# Reading a minibinder interface on an ASCH domain protein

The target is an ASCH domain-containing protein from Bacillota, possibly just one domain of it: MKGLIVRLPWIDYILDGFKTWEIRGSSTKNRGKIALIQSQSGLIVGTANLIDCKPLSLSEYQRSTSLHCIENCLEAPYKNMHAWILTDAVRLQTPIPYIHPQGAVIWVNLDKHEGLSLLNAS

The starting design is an 80-residue minibinder: DPLTRAEREVFGHLAEFARRNGLRVSDETIRSMARLFLRRDRRKARAAGIDASDEALVRFVAEHDLGTFERYARHWMARQ

Predicted starting complex, target first:
Amino acid sequence: MKGLIVRLPWIDYILDGFKTWEIRGSSTKNRGKIALIQSQSGLIVGTANLIDCKPLSLSEYQRSTSLHCIENCLEAPYKNMHAWILTDAVRLQTPIPYIHPQGAVIWVNLDKHEGLSLLNAS
Amino acid sequence: DPLTRAEREVFGHLAEFARRNGLRVSDETIRSMARLFLRRDRRKARAAGIDASDEALVRFVAEHDLGTFERYARHWMARQ
């Protein structure tokens, strides 16, 4: 299972079902159930299902506030904007500690994490 | 953008709840939360095959979403 690193407040918007489009500067081939990691916390805070990844124009980005929850879209945050489309976000009742690999900024490999069965069941 | 009628009604419920519970939250934040709840709850209803009216969604927010609102409000207060 891969863990996706997301900052506050955006990670809470995902966990509470407000935000289904995570805006990134590149595509991803990752699909299926992922862990959600709050940036700079050392904690896995939830899971979601990554179902699609699609490129966005600036105008599509500006019209999609209901999905990505970014209201001040004065400029594109990335040259090659993509929506990583998430469903079935679930907040863990108890956050799970993990060891943050040095240099990881987007994805964490959790395949050998001892709490993996709990993440798969959630 | 100005609030829709449904958003204004939800705003009223959230503002009343904030006053009753001593939550110090700006009108701008309450306005944003009203929009987030209505959008999400309409999306959930449609996923369940329900074409809910604005009135039904406003009632749903007032009955089921205040706990989530309180969690956000207390988090923002702690950061001030």

The site includes a helical stretch of the target carrying Pro9, Asp12, Tyr13 and Asp16, followed by a loop with Gly17 and Phe18. The target's Ser66, Cys69, Glu71 and Arg91 lie around this patch, and the binder meets it with its second and third helices. All structures and binding outcomes here are computational estimates, and none has been measured.

Each mutant is compared with the parent, meaning the best design so far. Mutations are always in the binder, and they carry forward only when a mutant becomes the new parent.

## Helix 2 and the loop at target Phe18

What happens on changing serine 32 to glutamate and arginine 43 to leucine? Ser32 only grazes target Glu71, while Arg43 hydrogen-bonds to the target backbone at Gly17 and Phe18.

The pair is predicted to be strongly deleterious, and no reliable bound arrangement emerges. Leucine's side chain cannot donate hydrogen bonds, and the new glutamate may repel target Glu71, so either mutation could be responsible.

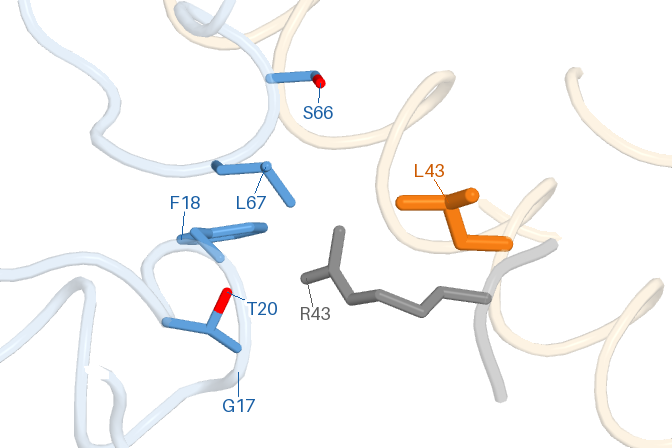
Arginine 43 to leucine near target Gly17 and Phe18, with the old side chain in gray, the new one in orange and target residues in blue. Each close-up shows one of several predicted models, with close polar atoms joined by dashes; the text counts only contacts that most of the models share.

How about methionine 33 to valine with arginine 39 to lysine? Met33 rests against target Phe18, and Arg39 against target Ser66.

This mutant is predicted to bind far more weakly and cannot be placed on the target with confidence. Both mutations preserve chemical class but shorten the side chain, which suggests that reach or shape matters at one position or both.

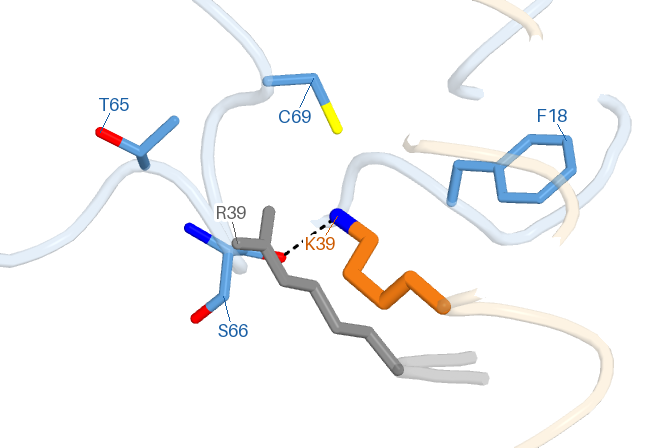
Arginine 39 to lysine, with target Phe18, Ser66 and Cys69.

What follows from leucine 36 to arginine and histidine 75 to serine? Leu36 lies against target Tyr13, Phe18 and Cys69. His75, on helix 3, has no consistent contact with the target.

The change is predicted to be beneficial, and this mutant becomes the parent. Arg36 still leans on both aromatic rings, and adds a hydrogen bond to target Tyr13 and a salt bridge to target Glu71. Its hydrocarbon stem probably stands in for leucine while its charged tip reaches polar partners, though a contribution from Ser75 cannot be excluded.

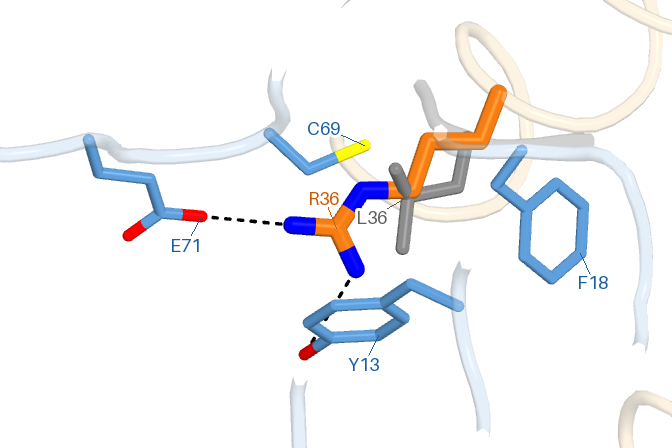
Leucine 36 to arginine among target Tyr13, Phe18, Cys69 and Glu71.

What if the mutations are phenylalanine 37 to methionine and arginine 40 to glutamate? Both original residues touch target Phe18. Arg40 also lies along target Gly17 and hydrogen-bonds to the backbone of target Asp16.

Much weaker binding is predicted, with no dependable model of the complex. Target Asp16 sits at the end of a helix, where exposed backbone carbonyls tend to welcome a positive donor. Glutamate likely suits that spot poorly, and losing the Phe37 ring may add to the cost.

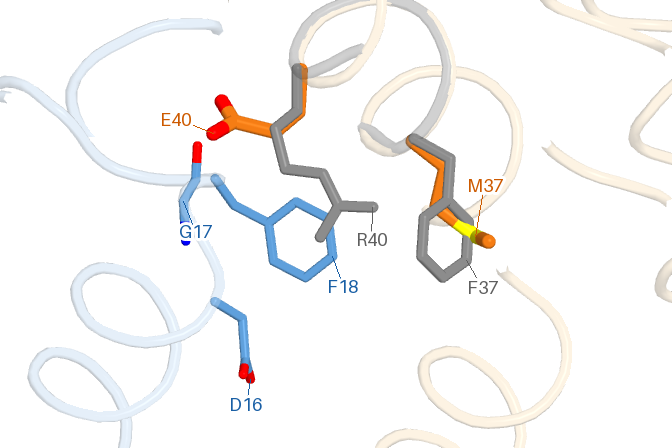
Arginine 40 to glutamate and phenylalanine 37 to methionine, overlaid on the parent's pose beside target Asp16, Gly17 and Phe18.

## Both helices around target Tyr13 and Asp16

How does the binder respond to arginine 39 to leucine with tyrosine 72 to histidine? Arg39 contacts target Ser66. Tyr72, on helix 3, sits against target Tyr13, Asp16 and Phe18, hydrogen-bonding to Asp16 and to the backbone of target Asp12.

The mutant is predicted to bind more tightly and takes over as parent. His72 keeps the bond to Asp16 and nestles against Asp12, Tyr13 and Phe18, while Leu39 only brushes Ser66. Elsewhere, binder Arg36 gains a hydrogen bond to the backbone of target Cys69, binder Thr68 meets target Asp16, and binder Arg71 settles against target Arg91. Binder Arg43 loses its backbone bond to target Phe18. The smaller ring may let the helices seat better, but the two mutations' effects cannot be separated.

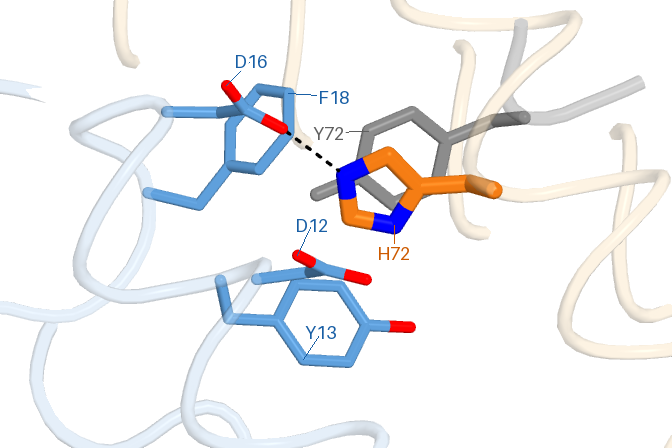
Tyrosine 72 to histidine, with target Asp12, Tyr13, Asp16 and Phe18.

What do serine 32 to threonine and arginine 79 to proline do? In this parent, Ser32 hydrogen-bonds to target Glu71, and Arg79, near the end of helix 3, touches target Pro9.

Together they are predicted to be highly deleterious. Thr32 scarcely reaches Glu71 and Pro79 makes no lasting contact, although binder Arg43 regains its bond to the target's Phe18 backbone. The lost contacts may be to blame, and proline may also distort the end of the helix.

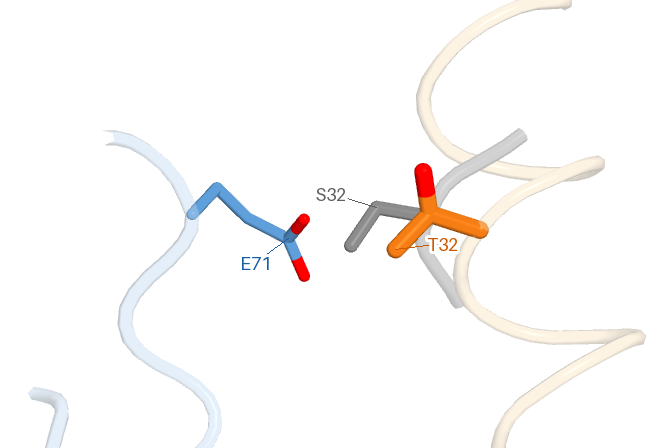
Serine 32 to threonine beside target Glu71.

What comes of arginine 36 to histidine and arginine 40 to phenylalanine? Arg36 spans target Tyr13, Phe18, Cys69 and Glu71, while Arg40 follows the target from Asp16 to Phe18.

The prediction is for far weaker binding, without a well-defined docking position. Neither ring offers arginine's flexible reach or dependable positive charge, so the polar contacts of both positions are probably lost.

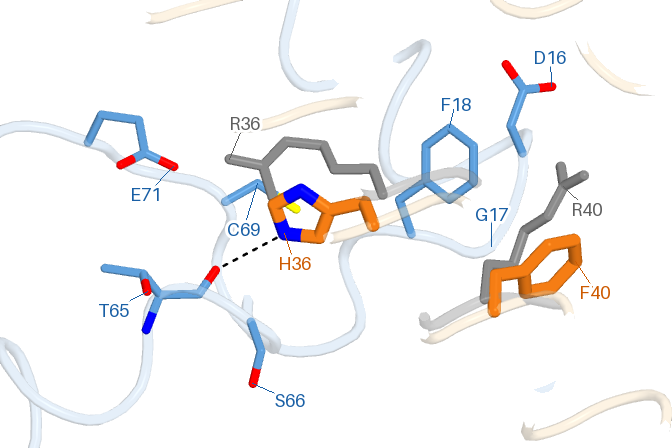
Arginine 36 to histidine and arginine 40 to phenylalanine, with target Asp16, Phe18, Cys69 and Glu71.

Where do leucine 39 to glutamate and arginine 71 to methionine lead? Leu39 skims target Ser66. Arg71, on helix 3, forms a salt bridge with target Asp16 but also lies against the like-charged target Arg91.

This combination is predicted to be strongly deleterious. Glu39 remains at the fringe of Ser66, and Met71 touches target Asp12 and Arg91 with no salt bridge. The bridge seems to be worth more than relief from repulsion, although the added negative charge at position 39 could also hurt.

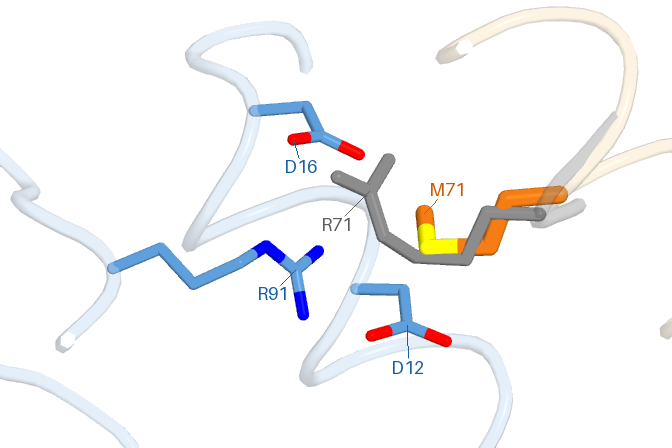
Arginine 71 to methionine near target Asp12, Asp16 and Arg91.

What about arginine 36 to glutamine with arginine 71 to histidine? These arginines pair with target Glu71 and Asp16, respectively.

The mutant is predicted to bind much more weakly. Gln36 retains contact only with target Phe18, and His71 hydrogen-bonds to target Asp12. Both salt bridges disappear, which suggests that polarity alone is a poor substitute for length and charge.

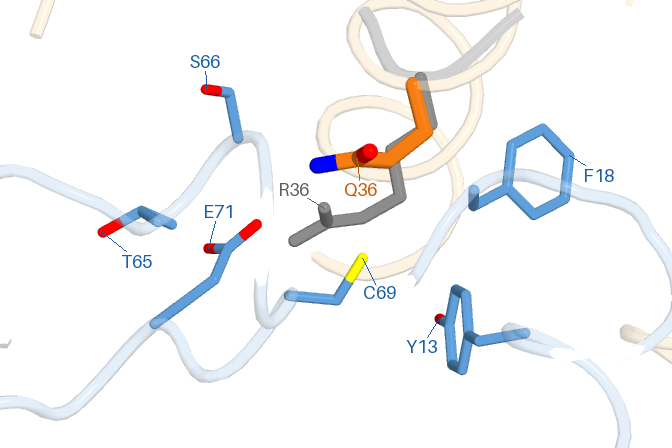
Arginine 36 to glutamine, with target Tyr13, Phe18, Cys69 and Glu71.

How does arginine 36 to valine fare alongside arginine 79 to isoleucine? Arg36 covers target Tyr13 and Phe18 and bonds to target Cys69 and Glu71, while Arg79 meets target Pro9.

A large loss of binding is predicted, and the binder's placement becomes uncertain. Valine is probably too short to cover the rings and cannot pair with an acid. Both new residues also branch close to the backbone, which helices generally disfavor.

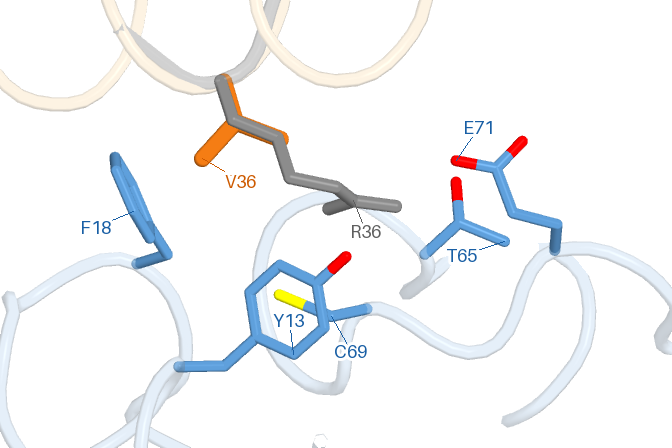
Arginine 36 to valine, superimposed on the parent's pose with target Tyr13, Phe18 and Glu71.

What is the effect of arginine 40 to glutamine plus arginine 71 to methionine? Both arginines hold target Asp16, the first by its backbone and the second by its side chain.

The effect is predicted to be severely deleterious, leaving no convincing bound structure. The earlier mutant containing Met71 still docks, so the further disruption plausibly comes from Gln40, which can donate hydrogen bonds but is shorter and uncharged.

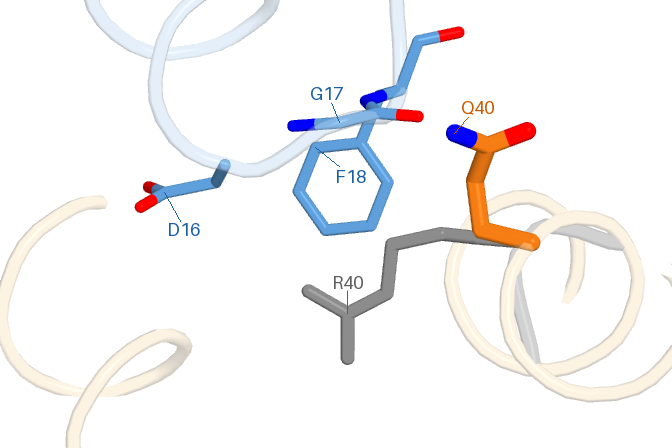
Arginine 40 to glutamine, laid over the parent's pose at target Asp16, Gly17 and Phe18.

## Helix 3 and the target's Asp12 and Asp16

What happens with threonine 68 to tyrosine and histidine 72 to arginine? Thr68 contacts target Asp16 and Phe18. One turn along the helix, His72 bonds to that aspartate and touches target Asp12, Tyr13 and Phe18.

Binding is predicted to be far weaker, and no trustworthy complex results. Two larger side chains on neighboring turns may overcrowd a closely fitted surface.

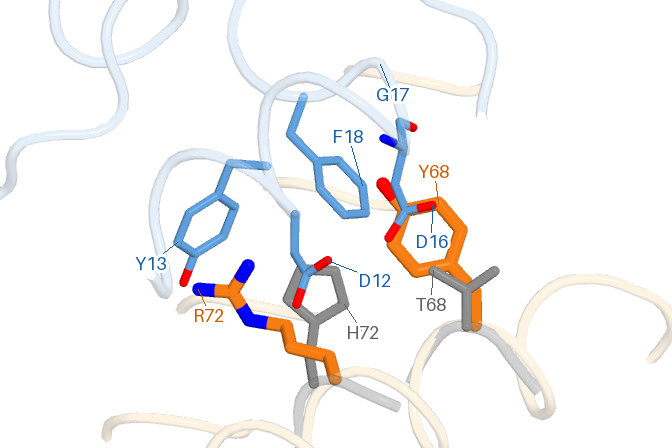
Histidine 72 to arginine and threonine 68 to tyrosine, placed on the parent's pose with target Asp12, Tyr13, Asp16 and Phe18.

How do arginine 36 to methionine and histidine 72 to phenylalanine compare with the parent? Both original residues touch target Tyr13 and Phe18, with polar links from Arg36 to target Cys69 and Glu71 and from His72 to target Asp16.

The pair is predicted to be strongly deleterious. Both replacements still contact the two rings, and Phe72 also meets target Asp12 and Asp16. However, the polar links vanish, and binder Arg79 leaves target Pro9. Covering the aromatic patch appears insufficient without bonds at its edges.

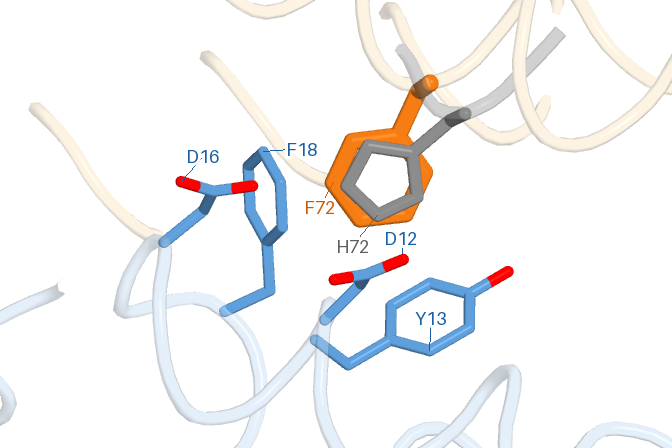
Histidine 72 to phenylalanine among target Asp12, Tyr13, Asp16 and Phe18.

What results from arginine 71 to histidine and serine 75 to isoleucine? Arg71 bridges to target Asp16 beside target Arg91, and Ser75 makes glancing contact with target Leu8 and Asp12.

This mutant is predicted to bind much more weakly. His71 rests on Asp12 and hydrogen-bonds to it, while Ile75 hardly reaches that residue. The new bond apparently does not repay the lost salt bridge, and isoleucine adds little contact for its bulk.

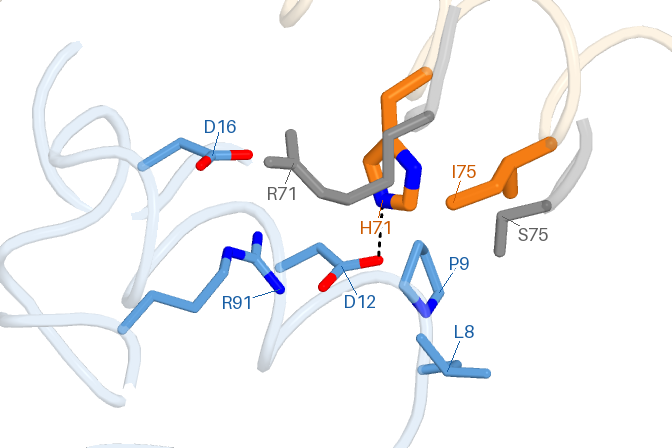
Arginine 71 to histidine and serine 75 to isoleucine, with target Leu8, Asp12, Asp16 and Arg91.

And arginine 40 to tyrosine with arginine 71 to glutamate? Arg40 runs along target Gly17 and Phe18, and both arginines engage target Asp16.

A strongly deleterious effect is predicted, with no clear binding position. Glu71 of the binder might attract target Arg91, but it would also face target Asp12 and Asp16. That likely repulsion comes on top of a rigid tyrosine that may miss the backbone bond made by Arg40.

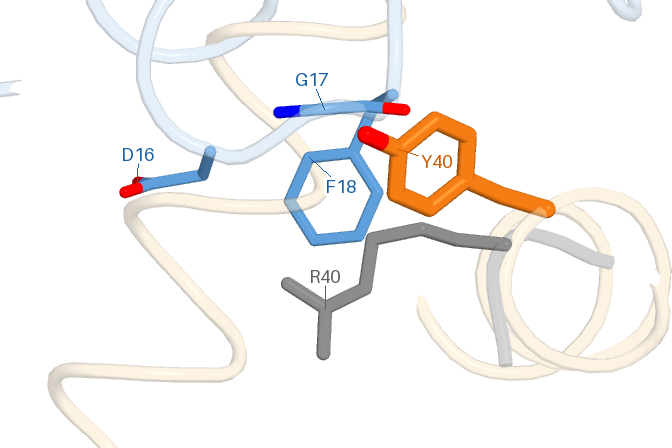
Arginine 40 to tyrosine, overlaid on the parent's pose near target Asp16, Gly17 and Phe18.

## The edges near target Glu71 and Pro9

What do threonine 29 to phenylalanine and serine 32 to threonine bring? Both sit on helix 2, where Thr29 has no regular target partner and Ser32 hydrogen-bonds to target Glu71.

They are predicted to be beneficial, and the mutant becomes the parent. Phe29 lightly touches target Tyr13, and Thr32 lies against Glu71 without the hydrogen bond. These modest contacts do not clearly explain the gain. Thr32 also appears in the deleterious mutant with Pro79, so the accompanying mutation probably makes the difference.

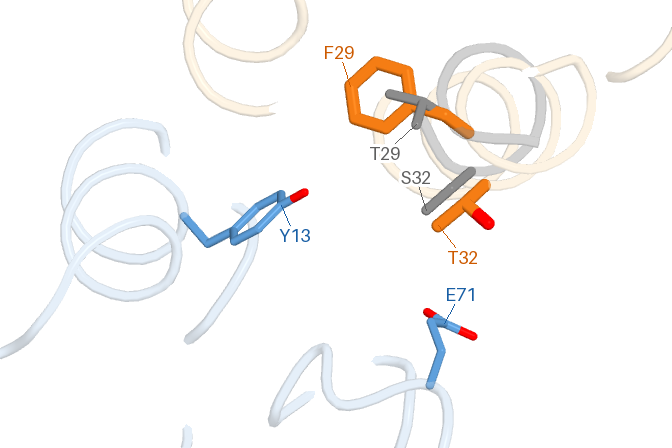
Serine 32 to threonine and threonine 29 to phenylalanine, with target Tyr13 and Glu71.

How does this parent take arginine 71 to methionine and arginine 79 to glutamate? Arg71 pairs with target Asp16 next to target Arg91, and Arg79 rests on target Pro9.

Far weaker binding is predicted. Met71 touches target Asp12 and Arg91, while Glu79 finds no stable partner. Losing the salt bridge and the Pro9 contact probably matters, as may the shift toward negative charge opposite an acidic helix.

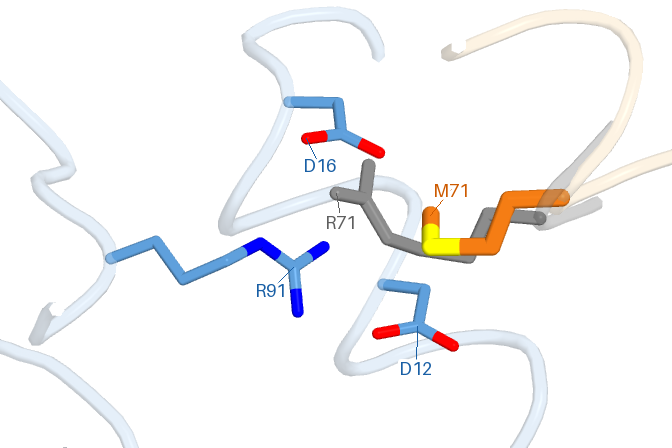
Arginine 71 to methionine beside target Asp12, Asp16 and Arg91.

## The interface as a whole

The best design carries Phe29, Thr32, Arg36, Leu39, His72 and Ser75. Its interface is modelled with confidence, and it is predicted to bind far more tightly than the starting design.

Its sequence is: DPLTRAEREVFGHLAEFARRNGLRVSDEFIRTMARRFLLRDRRKARAAGIDASDEALVRFVAEHDLGTFERHARSWMARQ

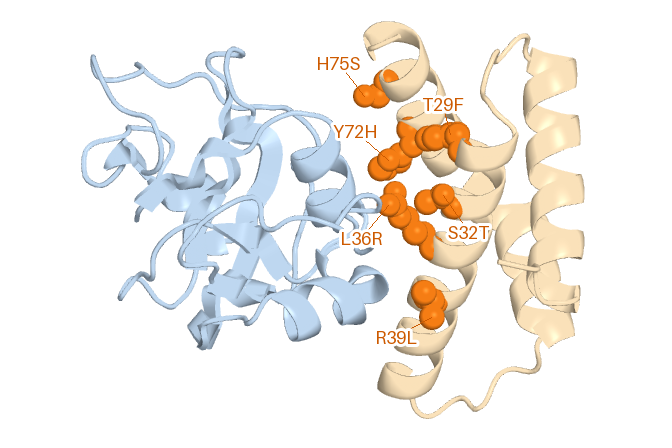
The whole final complex, with the target in pale blue, the binder in pale orange and side chains that differ from the start as orange spheres.

The predictions favor a binder that surrounds target Phe18 and makes polar bonds around it. Binder Met33 and Phe37 supply nonpolar contact with the ring, and a compact Thr68 touches both it and target Asp16. Histidine suits binder position 72, where it combines aromatic contact with a hydrogen bond to that aspartate.

Arginine is favored at binder positions 36, 40 and 71. Arg36 crosses the target's aromatic patch to reach its Cys69 backbone and Glu71. Arg40 holds the backbone of target Asp16, and every mutant lacking it loses a reliable placement. Arg71 pairs with the Asp16 side chain despite the nearby target Arg91. At the edges, the predictions support keeping binder Arg79 against target Pro9 and combining binder Phe29 with Thr32.

Because the mutations come in pairs, these single-position preferences remain inferences. Taken together, the predictions argue against shortening, neutralizing or reversing the charge of the three central arginines, enlarging positions 68 and 72 together, putting proline at position 79, or trading the polar bonds at positions 36 and 72 for purely hydrophobic contact.